A phenylalanine near the C-terminus was the most distinctive residue of this site on an mRNA interferase from the Parcubacteria group, a helix-borne aromatic ring among strands and loops. The binder was a 64-residue miniprotein with two helices joined by a loop. Every structure and outcome here was computed, and none rests on a binding measurement.

Target: MTNKLELQFGDIVWAEFAPSVAHRYQDKRLAVVIQSAKPLEKSRLVTVIPLSSLVEEKGEDDIMIFADLKNKLKQDAIAKVYCISSFDHSRFTKKIGSVSPKVSADIKKYLERHFGI

Starting binder: SKKEKQKRLEKLYKEQEKLSKKYEKEAKKAAKKGEEFGEGNPAFRQIMQQNNQVVKQQFQILKQ

Structure prediction before any mutation:
């Protein structure tokens, strides 16, 4: 199988937030990867910040991501930092691109301030 | 120690698995009511806040 997804900080992926067999519970969203558990940690969890195209609803700490050739977004988005989510690796089906170095730095600054790191 | 660090992380990963199951349960509940399961839903916000605290602890452990 050549479609194993290798995830790194800053990758933009499609994520299934409600992977139920009942079709009416599907909830697919774009998200930015901020942590992928290592194999030695006996975990397959991936932590992401979901994206929203409703940029006018940007909160104080949310991070603006302008669409560009590297991130492959169709439209500008905001990273909803208060909705940080962690799910099994199987919920992440396709990498579409990566955030810019500036956006990556902005995310890291947020994590440093709010998580004490 | 690395062993204590791994044991603390495994505990947090188990907590995240419980939150993931709670997410699915609440998402199904909202769907049955014809409601979106997002930031306007109190259960969604509570689950996201709880996961945020778990992720914070994970980052703090991994920094050490």
């Amino acid at each position: 199988m050549t479609n194993k997804l290798e995830l790194q900080f800053g990758d933009i992926v499609w994520a299934e937030f409600a992977p139920s067999v009942a079709h009416r519970y599907q909830d697919k969203r774009l998200a930015v990867v901020i942590q992928s558990a290592k194999p030695l940690e006996k975990s397959r969890l991936v932590t992401v910040i979901p994206l929203s195209s409703l940029v006018e609803e940007k909160g104080e700490d949310d991070i603006m991501i302008f669409a560009d050739l590297k991130n492959k977004l169709k439209q500008d988005a905001i990273a909803k930092v208060y909705c940080i989510s962690s799910f099994d690796h199987s919920r992440f089906t396709k990498k579409i691109g990566s955030v810019s170095p500036k956006v990556s730095a902005d995310i890291k600054k947020y994590l440093e301030r709010h998580f004490g790191i | 120690s690395k062993k204590e660090k791994q044991k603390r992380l495994e505990k947090l990963y188990k907590e995240q698995e419980k939150l993931s199951k709670k997410y699915e349960k609440e998402a199904k509940k909202a769907a049955k009511k014809g409601e979106e399961f997002g930031e306007g839903n109190p259960a969604f916000r509570q689950i996201m806040q709880q996961n945020n605290q778990v992720v914070k602890q994970q980052f703090q452990i991994l920094k050490q």

That phenylalanine was target F115, which met the binder's second helix, as did target C83 and I84. The binder's first helix ran past target L45, S86, F87 and R91. Each candidate was made from the current lead, initially the starting binder, and compared with it. Replacements always refer to the binder.

## Candidate 1: Y13F

Y13F ranked worse. In the first helix, the tyrosine had rested against target A37, S43 and L45, and with phenylalanine the binder could not be placed reliably. Only the hydroxyl was removed, which suggests that a polar tip mattered here, although it had made no identified hydrogen bond.

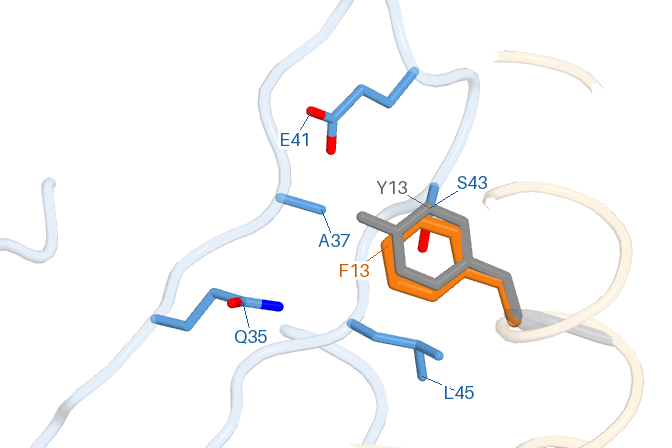
Y13F laid onto the earlier pose near target A37, S43 and L45, with the old side chain gray, the new one orange and target residues blue. In every panel, a dashed line is a polar contact in that particular model; the text follows the consensus of the predictions, so the two can differ.

## Candidate 2: N52L/V55G

With N52L/V55G, the modelled interface deteriorated. Both positions lay in the second helix, where N52 had touched target F115 and V55 had covered target T47 and I84. The binding mode became uncertain. Glycine removes nonpolar surface and tends to loosen helices, but its effect could not be separated from the leucine's.

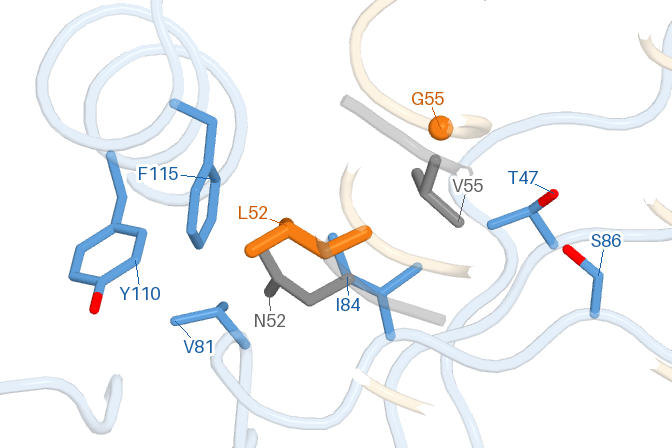
N52L/V55G with target T47, I84 and F115.

## Candidate 3: L9V

L9V left the ranking essentially unchanged. Leucine and valine alike only grazed target E41, so this first-helix position seemed peripheral. A salt bridge appeared between binder E24 and target R91 without an overall gain, and the starting binder remained the lead.

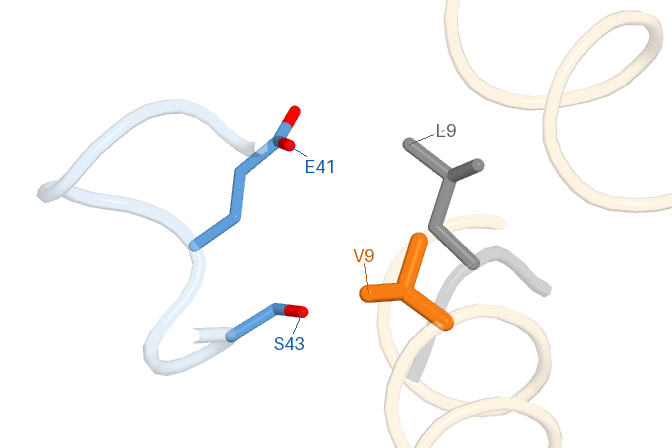
L9V beside target E41 and S43.

## Candidate 4: V55G

V55G alone ranked far worse, and no dependable pose emerged. The valine's branched side chain had fitted against target T47 and I84. Glycine probably left a gap there and made the helix more flexible.

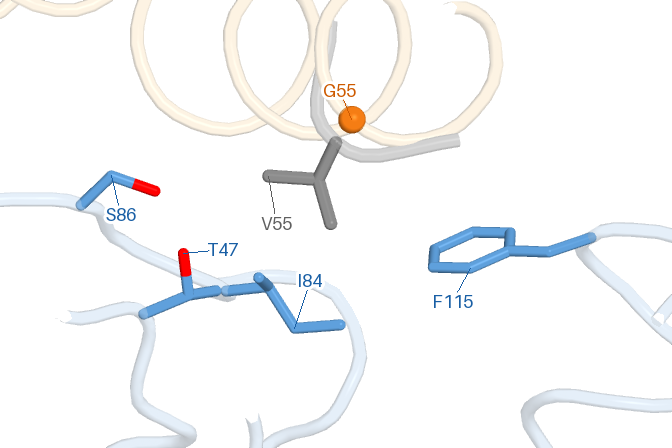
V55G laid onto the earlier pose, with target T47, I84 and F115.

## Candidate 5: Y13E

Y13E improved the modelled interface and became the current lead. Glutamate kept the tyrosine's contacts with target S43 and L45, exchanged A37 for L40, and formed a hydrogen bond to S43. Its methylenes could plausibly lie against the leucines while its carboxylate met the serine hydroxyl. Elsewhere, binder L9 reached target L40, binder S20 met target F87, and binder E24 paired with target R91.

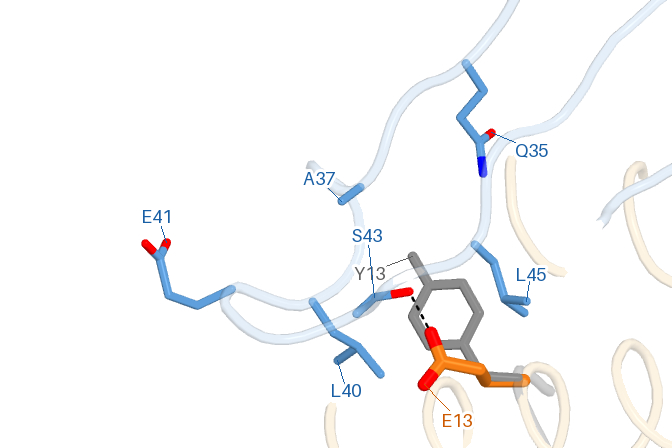
Y13E among target L40, S43 and L45.

## Candidate 6: K56F

After K56F, the modelled interface deteriorated sharply. The second-helix lysine had leaned on target F115, presumably through its aliphatic stem. Although two aromatic rings can pair well, this candidate had no convincing placement, perhaps because a rigid ring could not fit where the flexible chain had.

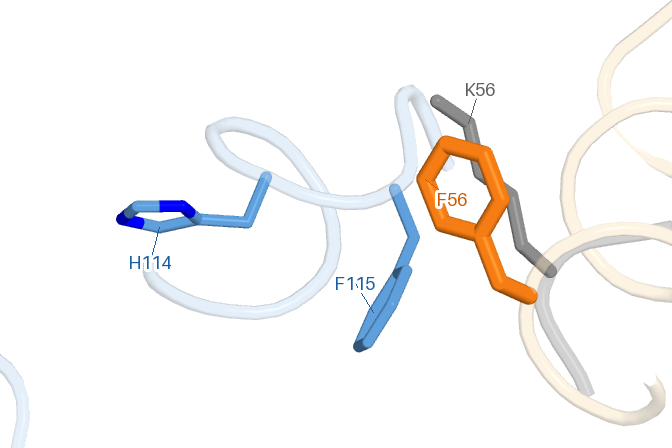
K56F next to target H114 and F115.

## Candidate 7: E10L/F44M

The pair E10L/F44M ranked worse. In the first helix E10 had touched target L40, and in the second F44 had covered target C83. Neither new side chain kept a consistent contact. Binder L9 and E13 also lost target L40, and E13 lost L45. New contacts with target V21, D27 and F87 evidently did not compensate.

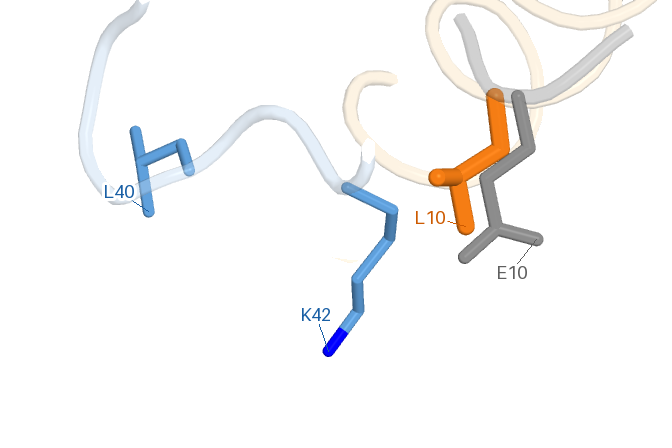
E10L with target L40 and K42.

## Candidate 8: M48R/Q60R

M48R/Q60R ranked much worse and left the pose unresolved. Along the second helix, M48 had lain against target C83, while Q60 had only brushed target F115 and I117. A bulky charged group at the methionine's nonpolar contact was the likelier problem, though neither replacement was tried alone.

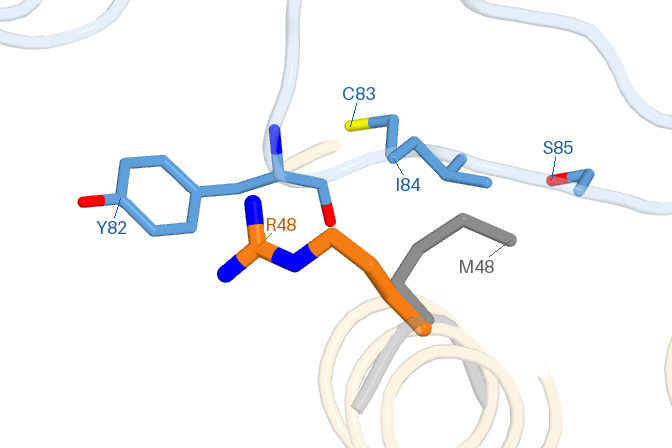
M48R laid onto the earlier pose, near target Y82, C83 and I84.

## Candidate 9: E13Y/L62M

The modelled interface deteriorated with E13Y/L62M. The restored tyrosine touched only target S43, without the glutamate's hydrogen bond or leucine contacts. Near the binder's C-terminus, L62 had met target P39, whereas methionine just skimmed target Q35. Binder N51 also lost a hydrogen bond to target S85. The result agreed with the earlier preference for glutamate, although the methionine may have contributed.

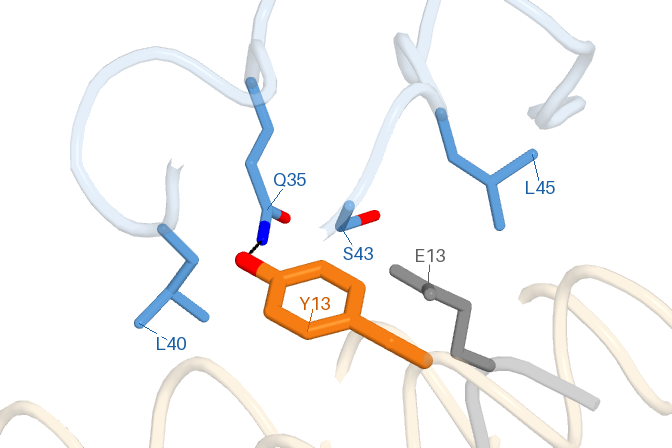
E13Y with target L40, S43 and L45.

## Candidate 10: E10S

E10S ranked about level with the current lead and was not kept. Serine gave up the glutamate's contact with target L40, and binder E13 lost some packing, while binder E24 gained target A18 and binder V55 gained target F115. The contact at position 10 thus looked dispensable, which cast suspicion on F44M in candidate 7 without clearing E10L.

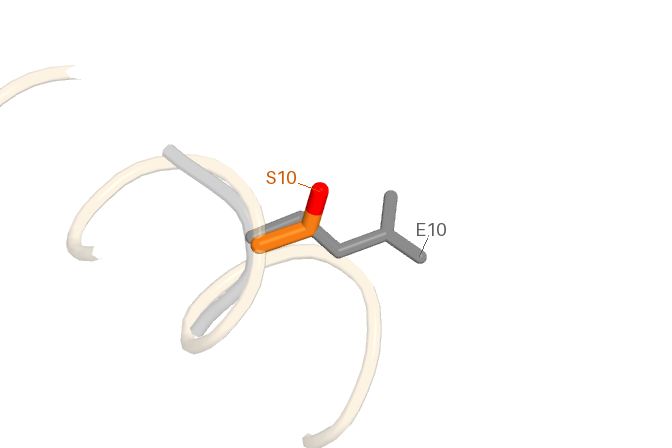
E10S with the old binder laid onto the new pose and no target residue close enough to be drawn.

## Candidate 11: S20D/N51P

S20D/N51P brought a steep deterioration in the modelled interface, with no trustworthy pose. In the first helix, S20 had touched target F87 and hydrogen-bonded to R91. In the second, N51 had hydrogen-bonded to target S85. Proline would remove that bond and disrupt the helix, while aspartate would bring charge beside an aromatic ring. Either could have been responsible.

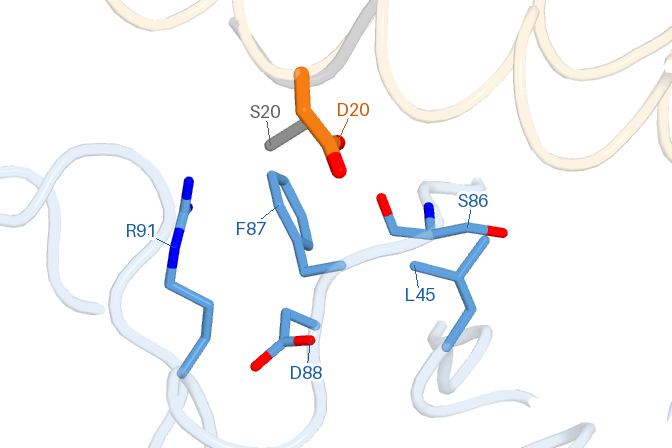
S20D laid onto the earlier pose, near target F87, D88 and R91.

## Candidate 12: F44Y

F44Y ranked far worse. The phenylalanine had sat against target C83, and adding a hydroxyl was enough to make the binder's placement uncertain. The spot may have lacked room or a partner for a polar tip, though the contacts did not establish why the cost was so large.

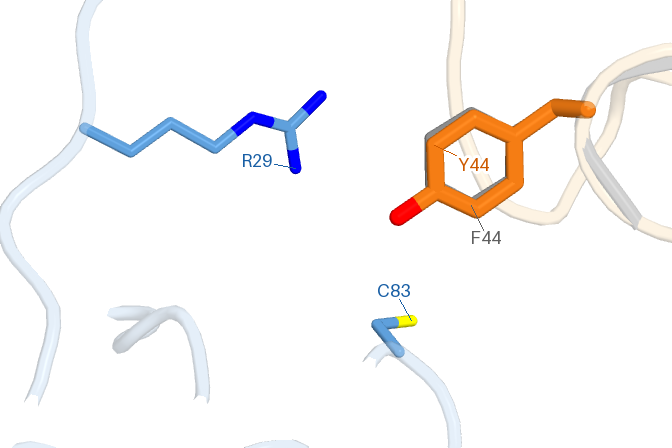
F44Y laid onto the earlier pose, with target R29 and C83.

## Candidate 13: K63I

With K63I, the design ranked worse. Both side chains touched target I117 from the end of the second helix, so the local contact did not explain the decline. Farther away, binder E13, Y23 and L62 lost packing with target L40, D27 and P39 respectively, while binder E24 gained target A18.

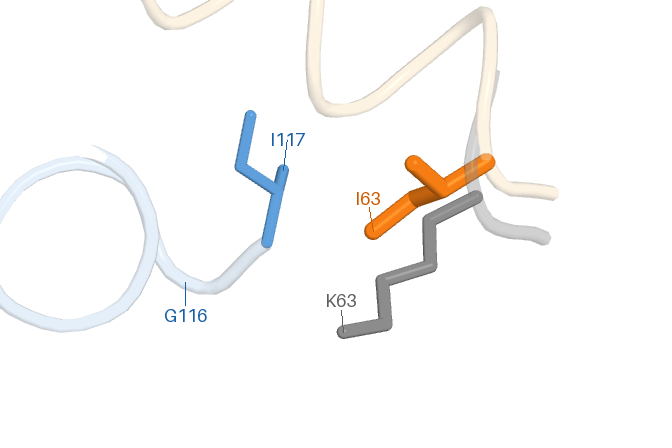
K63I beside target G116 and I117.

## Candidate 14: L62F

L62F made little difference to the ranking and was set aside. The ring lost the leucine's contact with target P39 and only approached Q35 and S43. Binder M48 gained target Y82 and binder V55 gained target F115, but first-helix packing with target L40 and S43 was lost. Extra bulk at this edge offered no evident benefit.

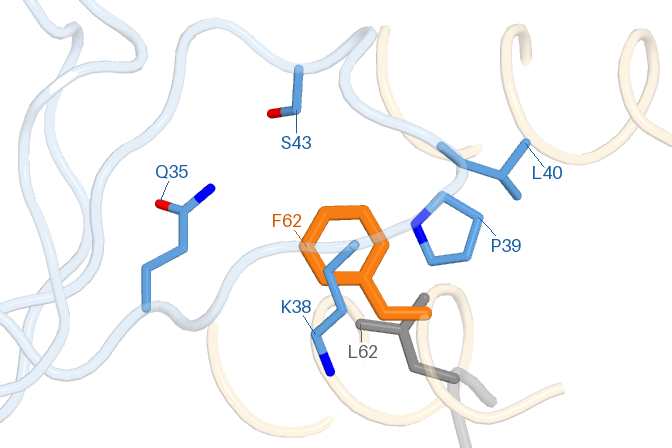
L62F near target Q35, P39 and S43.

## Candidate 15: E13L/E24S

Under E13L/E24S, the modelled interface deteriorated severely and no clear binding mode remained. Leucine could not reproduce E13's hydrogen bond to target S43, and serine could not supply E24's salt bridge to target R91. The first helix thus lost polar links at separate places, and their individual costs were unknown.

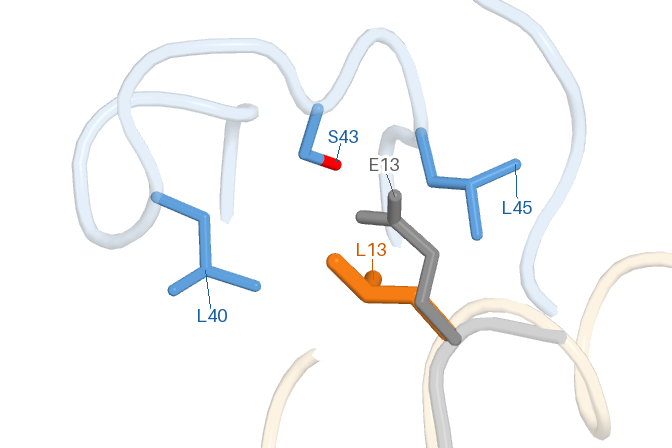
E13L with target L40, S43 and L45.

## Candidate 16: A31E/N51Q

A31E/N51Q ranked far below the current lead, without a reliable pose. Late in the first helix, A31 had nestled against target Y25, where a larger, charged residue may not have fitted. Glutamine kept N51's amide but lengthened its reach, possibly spoiling the hydrogen bond to target S85. The pair left both explanations open.

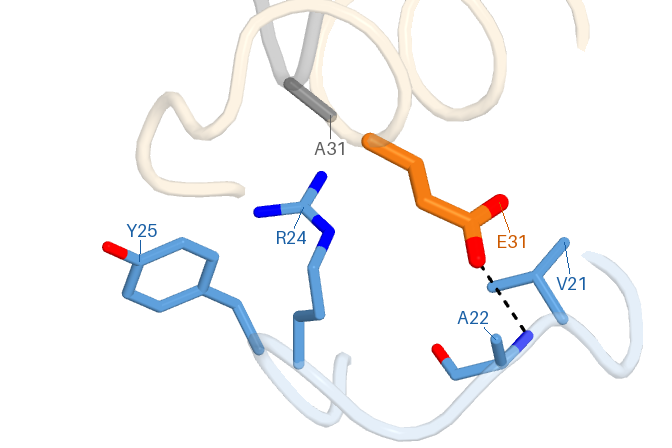
A31E near target V21, R24 and Y25.

## Candidate 17: N52Q/F59L

N52Q/F59L improved the modelled interface greatly and became the current lead. Like the asparagine, Q52 hydrogen-bonded to the backbone of target Y82 and touched F115. The longer side chain also lay against target Y82 and I84 and hydrogen-bonded to H114. Farther along the second helix, L59 kept target F115 and I117 but gave up the phenylalanine's contacts with Q35 and L111.

Binder E39 and M48 gained target Y82, and binder Y23 gained target F87. Among the losses were the binder loop's links to target R29 and K80. The glutamine's reach offered an attractive explanation, but the smaller leucine may also have let the helix settle, so the credit belonged to the pair.

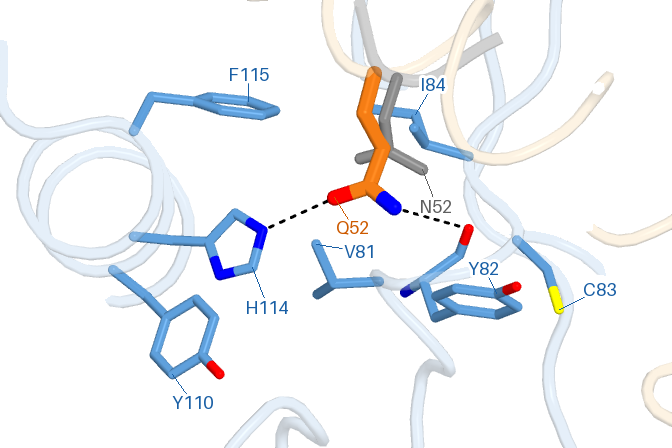
N52Q among target Y82, I84, H114 and F115.

## Candidate 18: Q16E

Q16E ranked far worse, and the binder's position became doubtful. In the first helix, Q16 had rested on target L45 and S86 and hydrogen-bonded to the serine. Glutamate has nearly the same shape but carries a charge and cannot donate a hydrogen bond, which may have made it costly to bury here.

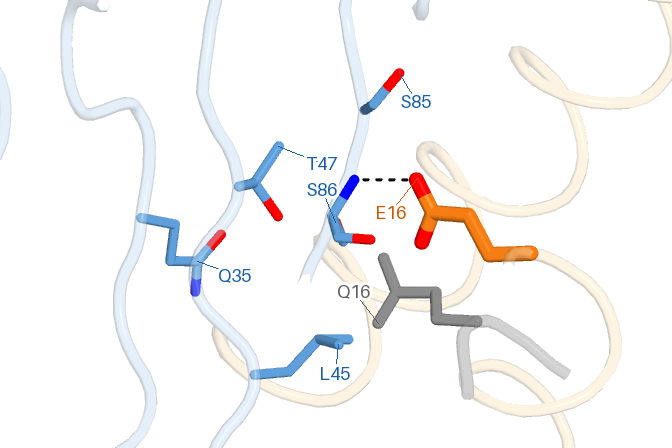
Q16E laid onto the earlier pose, with target L45, S85 and S86.

## Candidate 19: Q16A/S20A

The ranking held roughly steady with Q16A/S20A, and the lead was retained. A16 lost the hydrogen bond to target S86 and made only glancing contact with it and L45, while A20 preserved the serine's packing with target F87. Binder K63 gained a salt bridge to target E112, and binder N51 lost its bond to the backbone of target I84. Q16's hydrogen bond therefore seemed expendable, making charge the likelier trouble with Q16E.

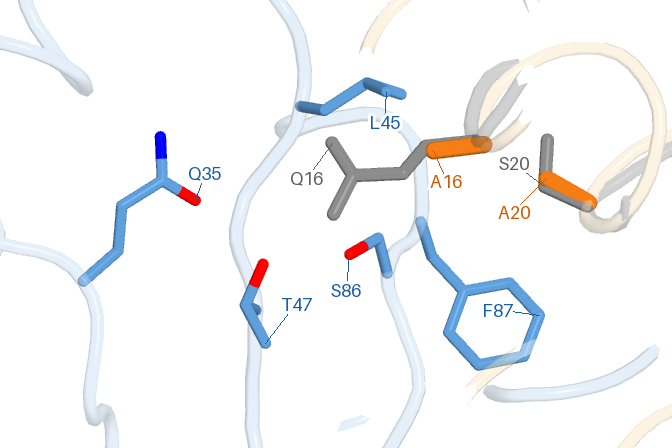
Q16A/S20A with target L45, S86 and F87.

## What the target wants

The best design was candidate 17, carrying Y13E/N52Q/F59L. It ranked far better than the start, and its interface was predicted with confidence.

Final binder: SKKEKQKRLEKLEKEQEKLSKKYEKEAKKAAKKGEEFGEGNPAFRQIMQQNQQVVKQQLQILKQ

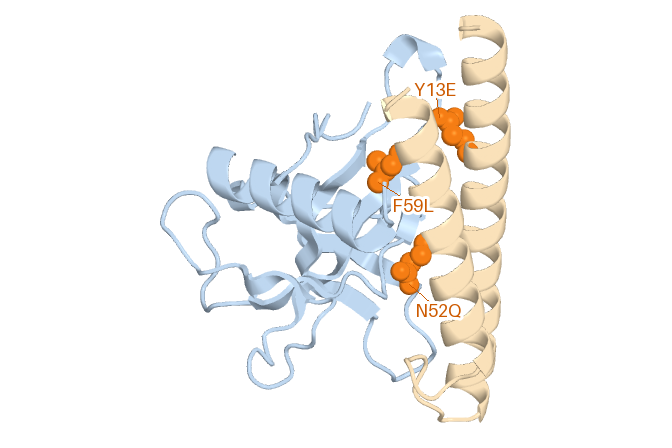
The final complex, with the target pale blue, the binder pale orange and side chains that differ from the start as orange spheres.

The predictions favored a closely fitted second helix spanning target Y82, C83, I84, F115 and I117. Binder F44 and M48 supplied nonpolar cover for C83, and V55 met I84 and F115. The flexible K56 suited F115 better than an aromatic ring did. A long amide at 52, linking Y82 to H114, was favored together with leucine at 59. The short amide of binder N51 bonded to target S85 and the I84 backbone, and both candidates that replaced it, each alongside another change, fared badly.

On the first helix, the predictions favored glutamate at 13 beside target S43, although their hydrogen bond did not persist in the final model. Binder E24 supplied an acidic partner for target R91, and binder Y23, never varied, met target F17, D27 and F87. Positions 16 and 20 accepted small neutral residues, while 9, 10 and 62 each tolerated a replacement without gain.

The clearest things to avoid, by these predictions, were a charge like glutamate's at 16, tyrosine at 44, glycine at 55 and phenylalanine at 56, with smaller penalties for phenylalanine at 13 and isoleucine at 63. Charged residues at 20, 31 and 48 remained suspect, having been tried only in pairs.